Side-chain preferences of a minibinder against an NtrC family response regulator

The target was a DNA-binding response regulator of the NtrC family from Alphaproteobacteria, and the sequence used may represent a single domain of it.

Target sequence: MMIDGKRILVVEDEFIVAAMLCDTLEDNGAVPLGPVGRVAEGLTVIAQGGIDAAVLDWNLAGEPGTPLAEALAERGIPFVIATGYGSVEAPFADRPILGKPYISANLIEKLSALF

Starting design, a 67-residue minibinder: NVTPAELRRAYEEYVPRRIAELIAAEGNPSEAFLKRLARDFAELGKQFDRLHPKYERRLRERRRRAQ

Backbone model:
């Protein structure tokens, strides 16, 4: 698997969604980091390092995903943006998009393409 | 800590809420959109069914890595 052994940060505020994302990652040999449900928590984990990629919920508990996307981009960490609706504005409009509901095969496809 | 029963309740509350949100965001959903939605949530249910019986093991694995 392209994601086997990869450390993947999960940024998602809804507990059941985060649990299912992490389970999918673990089923495919990846190591989920977090999960984190708030921008501030995400920034703390990103600053600690050791992240190979991220799944970033674009509308995290009513907070914009932009600060997390900026922190990830600054450090060269590739990421997939998860969204159910709304638009992703420049400069992140070209990132891979994972539509809701998050289906395991689609998640793995998008993440694998990052490597 | 979340118990297996709490996990199931969370899932059962999530699904209809998310379906309603996606339909509302579509505005005027086509038959094709509704068929895709039904298919996607049926698949999500299979994913949940795989997780639910092993959830406590997954929690232990995650905690081990966090230490």
């Amino acid at each position: 698997m392209m994601i086997d052994g990869k450390r993947i940060l999960v940024v998602e505020d809804e507990f059941i969604v985060a649990a299912m994302l992490c389970d999918t990652l673990e089923d495919n040999g990846a190591v989920p980091l977090g999960p984190v449900g708030r921008v501030a928590e995400g920034l703390t984990v990103i600053a600690q390092g050791g992240i190979d990629a991220a799944v970033l919920d674009w509308n995290l508990a009513g907070e914009p995903g932009t600060p997390l996307a900026e922190a990830l981009a600054e450090r060269g960490i590739p990421f997939v943006i998860a969204t159910g609706y709304g638009s992703v504005e420049a400069p992140f409009a070209d990132r891979p998009i994972l539509g809701k509901p998050y289906i395991s095969a689609n998640l793995i496809e998008k993440l694998s393409a990052l490597f | 800590n979340v118990t297996p029963a709490e996990l199931r309740r969370a899932y059962e509350e999530y699904v209809p809420r998310r379906i309603a949100e996606l339909i509302a965001a579509e505005g005027n959903p086509s038959e094709a959109f509704l068929k895709r939605l039904a298919r996607d949530f049926a698949e999500l249910g299979k994913q949940f069914d795989r997780l639910h019986p092993k959830y406590e093991r997954r929690l232990r694995e995650r905690r081990r890595r966090a230490q």

The target's site included a helical surface that was nonpolar at F15, I16, V17, A19 and M20 and acidic at D23, E26 and D27. Nearby loops contributed E14, Y85 and the stretch from K100 to I103, followed by helical S104. The binder met this site mainly through two helices.

Each step made one substitution in the current lead, meaning the best design up to that point. All structures and changes in binding were computed, and none was checked by experiment.

F48W, in helix 2, gave a much poorer predicted binder than the starting design. The phenylalanine had rested against target I16 and M20, whereas tryptophan kept only I16. Binder L44 also lost target I103, although Q47 gained a hydrogen bond to the backbone of target Y102. The larger ring probably fitted this nonpolar patch less well.

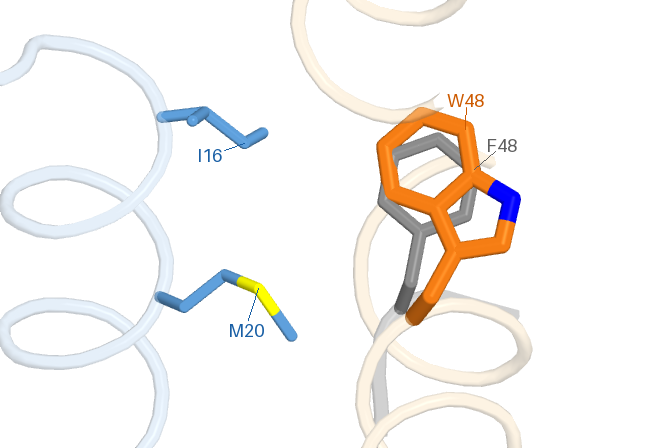
F48W beside target I16 and M20, with the old side chain in gray, the new one in orange and target residues in blue. Throughout, dashed lines are the polar contacts of just the one model drawn; the text follows the consensus of the predictions, so the two can differ.

A10Q, in helix 1, was computed to be favorable, and the variant became the current lead. Alanine had only grazed target I16, while glutamine lay against that residue and hydrogen-bonded to its backbone. Binder R18 also gained a salt bridge with target E14. The longer side chain seemed to span a gap that a methyl group could not.

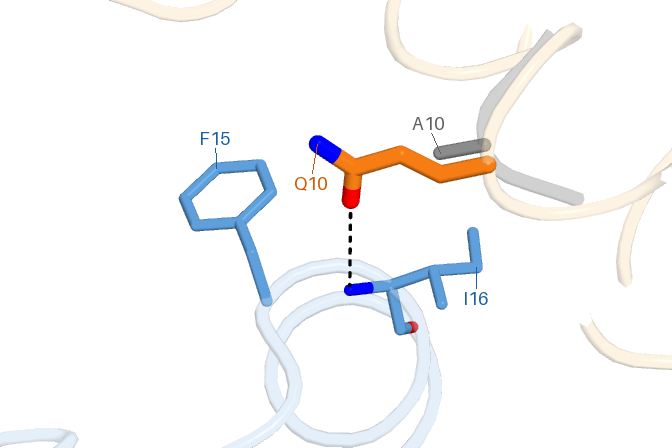
A10Q with target F15 and I16.

V2Y, in the binder's N-terminal loop, weakened predicted binding. Tyrosine touched target F15 just as valine had, so the extra bulk brought no new partner. Farther away, binder R58 lost its salt bridge with target D23, but the local contacts did not explain the decline.

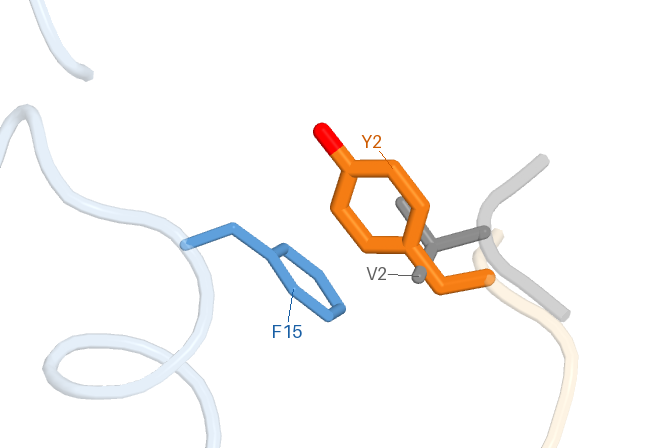
V2Y next to target F15.

F48W, now made in the lead carrying Q10, was computed to be unfavorable. Tryptophan again kept target I16 and gave up M20, this time without changes elsewhere. The repeated pattern suggested that phenylalanine better matched the shape of this surface.

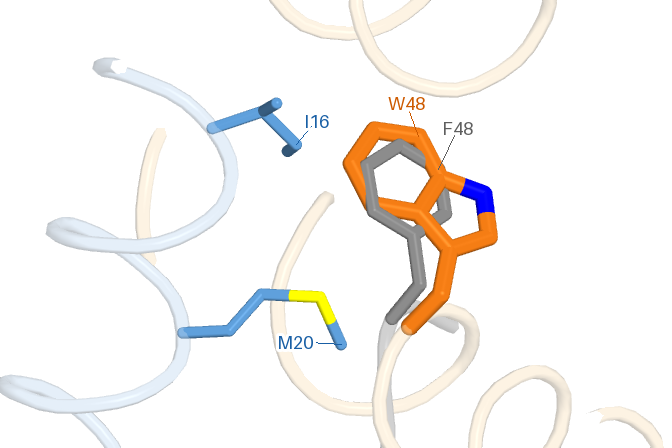
F48W in the Q10 design, with target I16 and M20.

With Y11R, in helix 1, predicted binding was far weaker. Tyrosine had covered target I16 and M20, but arginine reached only I16. Binder Q10 traded its hold on target I16 for contact with F15, and the salt bridge from R18 to target E14 disappeared. New contacts from binder Q47 and K54 did not compensate. A charged, flexible side chain was probably a poor replacement for a ring on this hydrophobic surface.

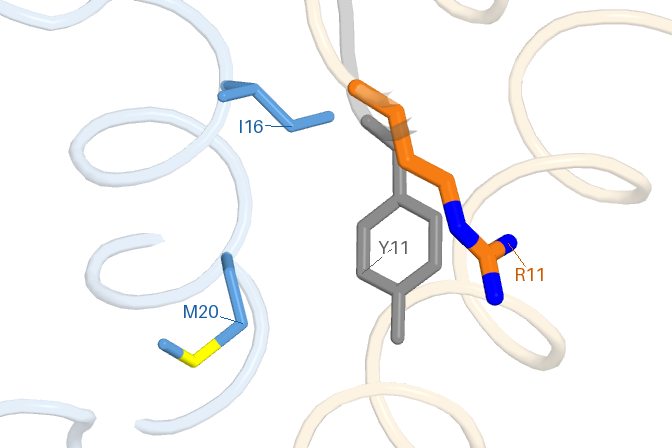
Y11R facing target I16 and M20.

Q10M left predicted binding about the same, and Q10 was retained. Methionine gave up the hydrogen bond to the backbone of target I16 but lay against both F15 and I16, while binder Y55 lost target F15. Nonpolar contact could apparently stand in for the hydrogen bond.

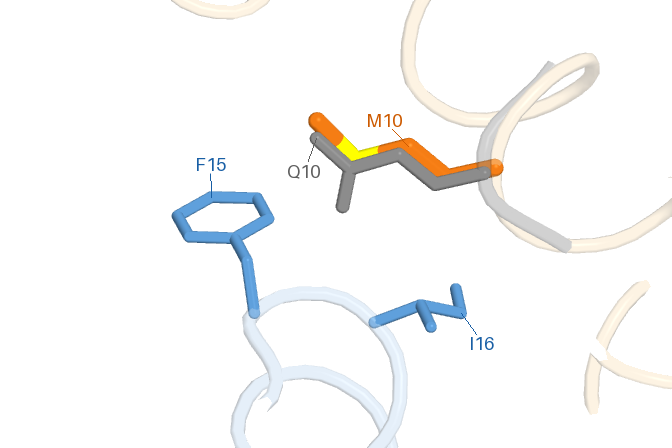
Q10M alongside target F15 and I16.

L7W, in helix 1, produced a far poorer predicted binder. Tryptophan kept leucine's contacts with target F15 and I16 and added A19. However, binder Q10 lost both its hydrogen bond and its packing at target I16, and Y11 came away from target M20. The bulky ring seemed to gain its contact at the expense of its neighbors.

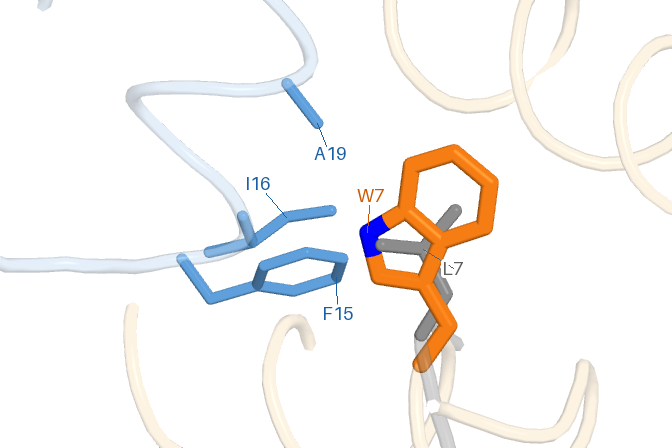
L7W with target F15, I16 and A19.

L51V, in helix 2, was computed to be roughly neutral and was not carried forward. Leucine had touched target A19, M20 and D23, of which valine kept only D23. Binder Q47 shifted partly away from target S104, forming hydrogen bonds with T24 and the M20 backbone, and Y14 lost target I16. The rearranged glutamine may have offset these losses.

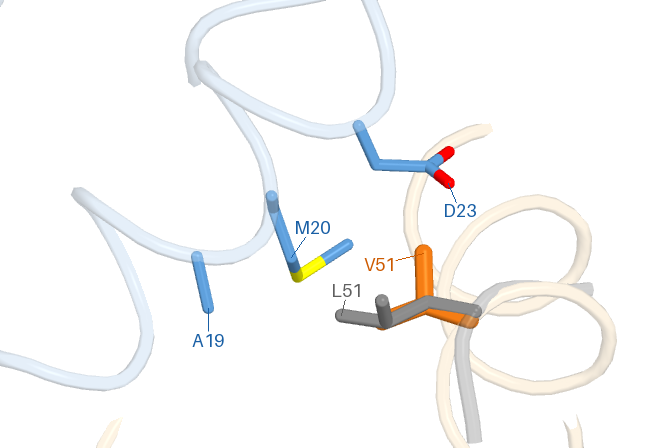
L51V near target A19, M20 and D23.

Y55D, in helix 2, was computed to be strongly unfavorable. Tyrosine had leaned against target F15, and the variant could not be placed reliably on the target, so its contacts were unknown. Removing an aromatic partner for F15 and adding negative charge near the target's acidic patch were both plausible causes.

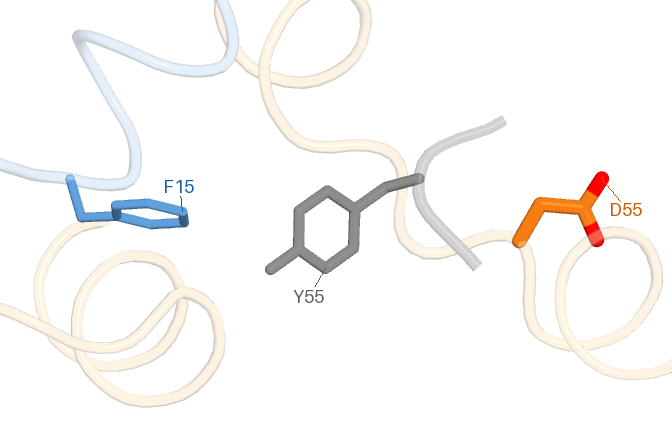
Y55D, with the variant overlaid on the earlier design's pose beside target F15.

E13A, in helix 1, made little difference to predicted binding, and the lead kept E13. Glutamate had sat near the similarly charged target E14, while alanine made no lasting contact. Any repulsion relieved by the change was probably small.

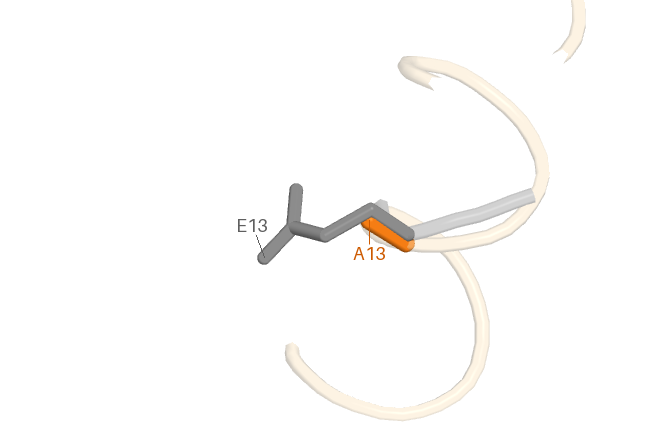
E13A, with no target residue near enough to be shown.

L44A, in helix 2, made predicted binding much weaker. Leucine had bridged M20 on the target's helix and P101 and I103 in its loop, whereas alanine reached only P101. Binder F48 also lost target M20, and Q10 lost its hydrogen bond to target I16. Shortening the side chain likely left a hollow in the hydrophobic center of the interface.

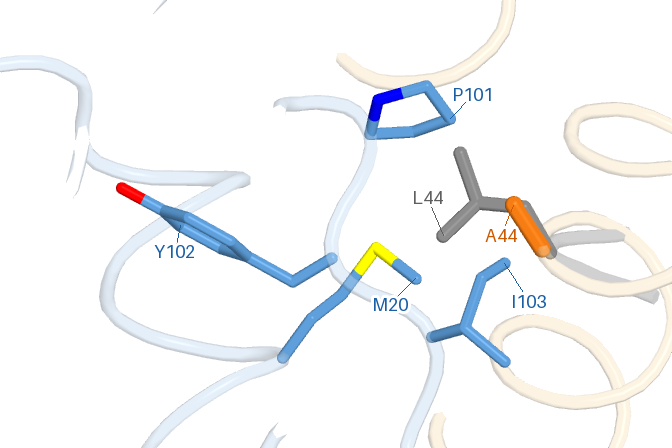
L44A among target M20, P101, Y102 and I103.

Y55W gave a comparable predicted binder and was not adopted. Tryptophan preserved the contact with target F15 and added A19, while binder Q10 lost its hydrogen bond to target I16. Set against the aspartate variant, this suggested that position 55 suited an aromatic ring and had room for a larger one.

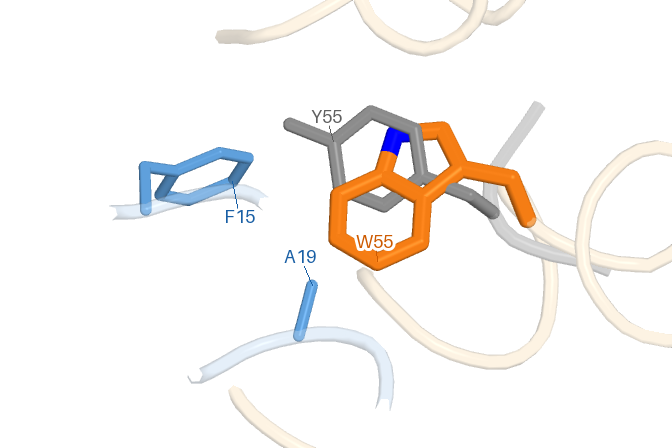
Y55W beside target F15 and A19.

R18T, in helix 1, strengthened predicted binding and joined Q10 in the current lead. Arginine had formed a salt bridge with target E14, but had also held its positive charge close to target K100. Threonine still touched K100 and carried no charge. Relief of that repulsion probably outweighed the loss of the E14 bridge and of another between binder R58 and target D23.

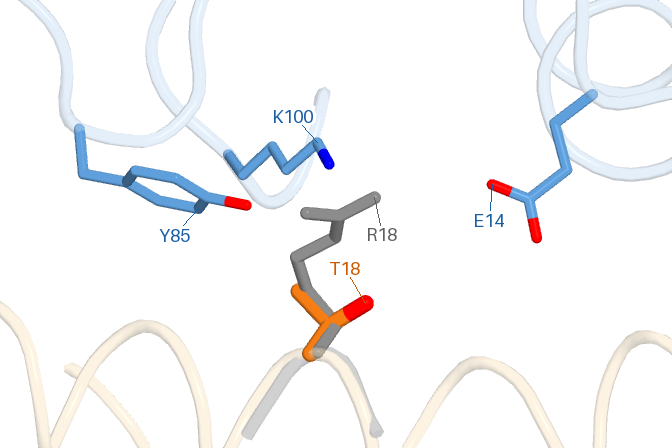
R18T with target E14, Y85 and K100.

R58N, in helix 2, left predicted binding essentially level with the new lead, so R58 stayed. The salt bridge to target E26 vanished, and asparagine found no stable partner. Binder K54 gained packing against target D23, while D40 lost target I103 and F48 lost target M20. The E26 bridge appeared to contribute little, as is common for ion pairs exposed to water.

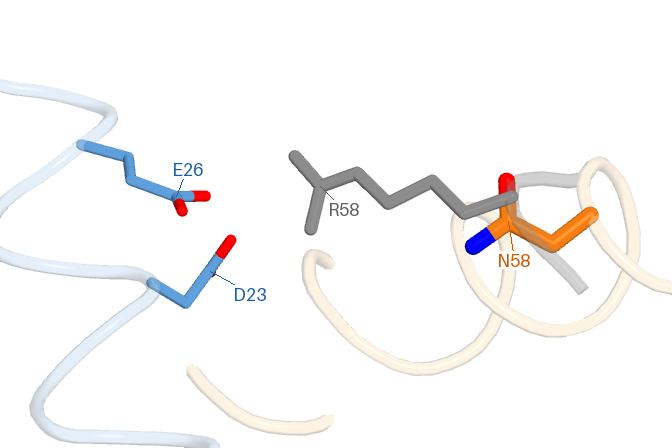
R58N near target D23 and E26.

H52L, also in helix 2, was computed to be neutral and was not kept. Neither histidine nor leucine engaged the target consistently, which fitted the outcome. Binder Y14 lost contact with target I16 at no evident cost.

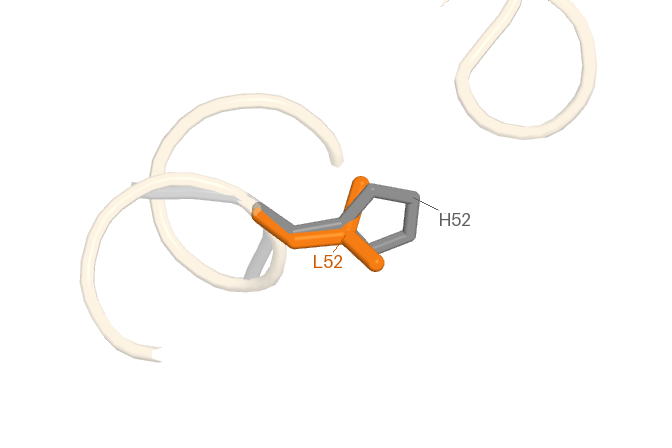
H52L, with no target residue within drawing range.

After E21N, in helix 1, predicted binding was about unchanged, as was shown by a ranking too close to displace the lead. Glutamate had only brushed target K100, and asparagine settled against target Y85 instead. This looked like an even exchange of minor contacts.

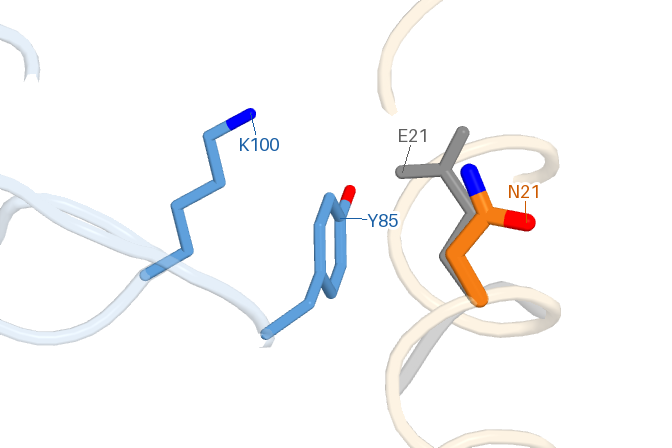
E21N with target Y85 and K100.

V2L yielded an equivalent predicted binder, and valine remained. Both side chains touched target F15, and binder E13 no longer sat close to target E14 in the variant. Position 2 seemed to accept a slightly larger aliphatic group more readily than the tyrosine ring.

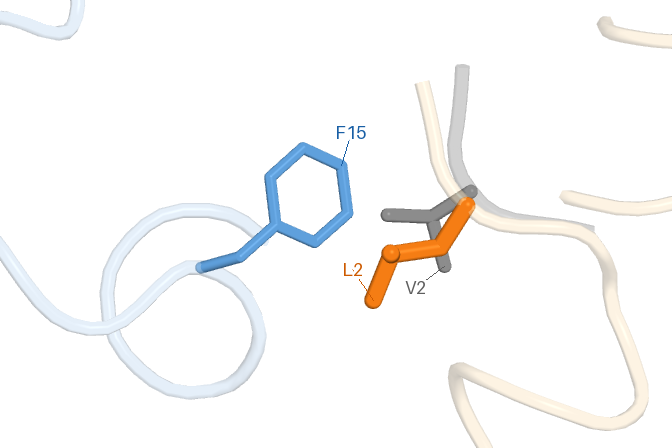
V2L next to target F15.

Q47Y, in helix 2, gave a poorer predicted binder. Glutamine had lain against target I103 and S104 and hydrogen-bonded to S104. Tyrosine turned instead toward target M20, D23 and T24, forming hydrogen bonds there. Meanwhile binder L44, F48 and L51 lost target P101, M20 and A19, respectively. The new polar contacts probably did not repay the disturbance to the surrounding nonpolar packing.

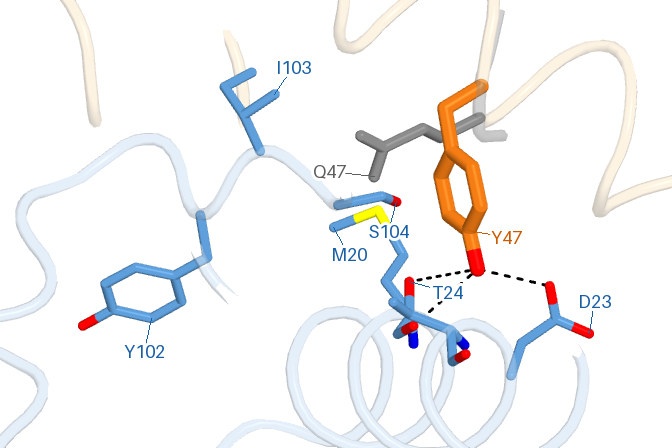
Q47Y amid target M20, D23, T24, Y102, I103 and S104.

The best design overall carried A10Q and R18T. It was a far better predicted binder than the starting design, and its interface was modelled with confidence.

Final sequence: NVTPAELRRQYEEYVPRTIAELIAAEGNPSEAFLKRLARDFAELGKQFDRLHPKYERRLRERRRRAQ

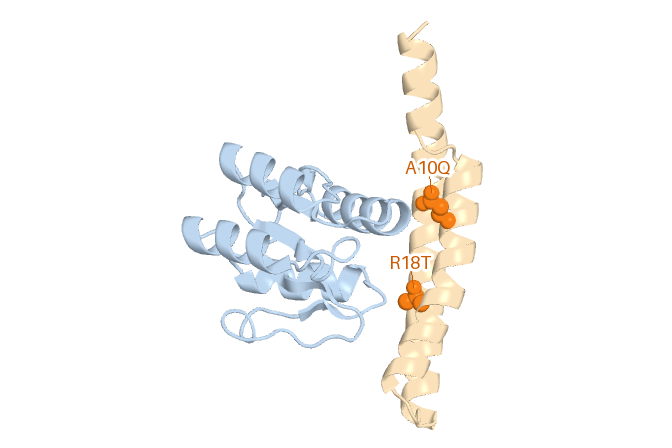
The whole final complex, with the target in pale blue, the binder in pale orange and the side chains from A10Q and R18T as orange spheres.

Overall, the predictions favored closely fitted hydrophobic cover over target F15, I16, M20, P101 and I103. Among the binder positions tested, L7, Y11, L44, F48 and Y55 appeared to carry that interface. The preferred side chains were leucine at 7 and 44, tyrosine at 11, phenylalanine at 48, and tyrosine or tryptophan at 55. Around them, the models favored glutamine or methionine at 10 to reach target I16, uncharged threonine at 18 beside target K100, glutamine at 47, and valine or leucine at 2. Binder positions 13, 21, 51, 52 and 58 each tolerated the one replacement tried.

The predictions argued against charged residues at binder positions 11 and 55, a shortened side chain at 44, and positive charge beside target K100. They also disfavored tryptophan at 7 or 48 and tyrosine at 2 or 47. At 7 and 47, preserving the neighbors' packing seemed to matter more than adding contacts.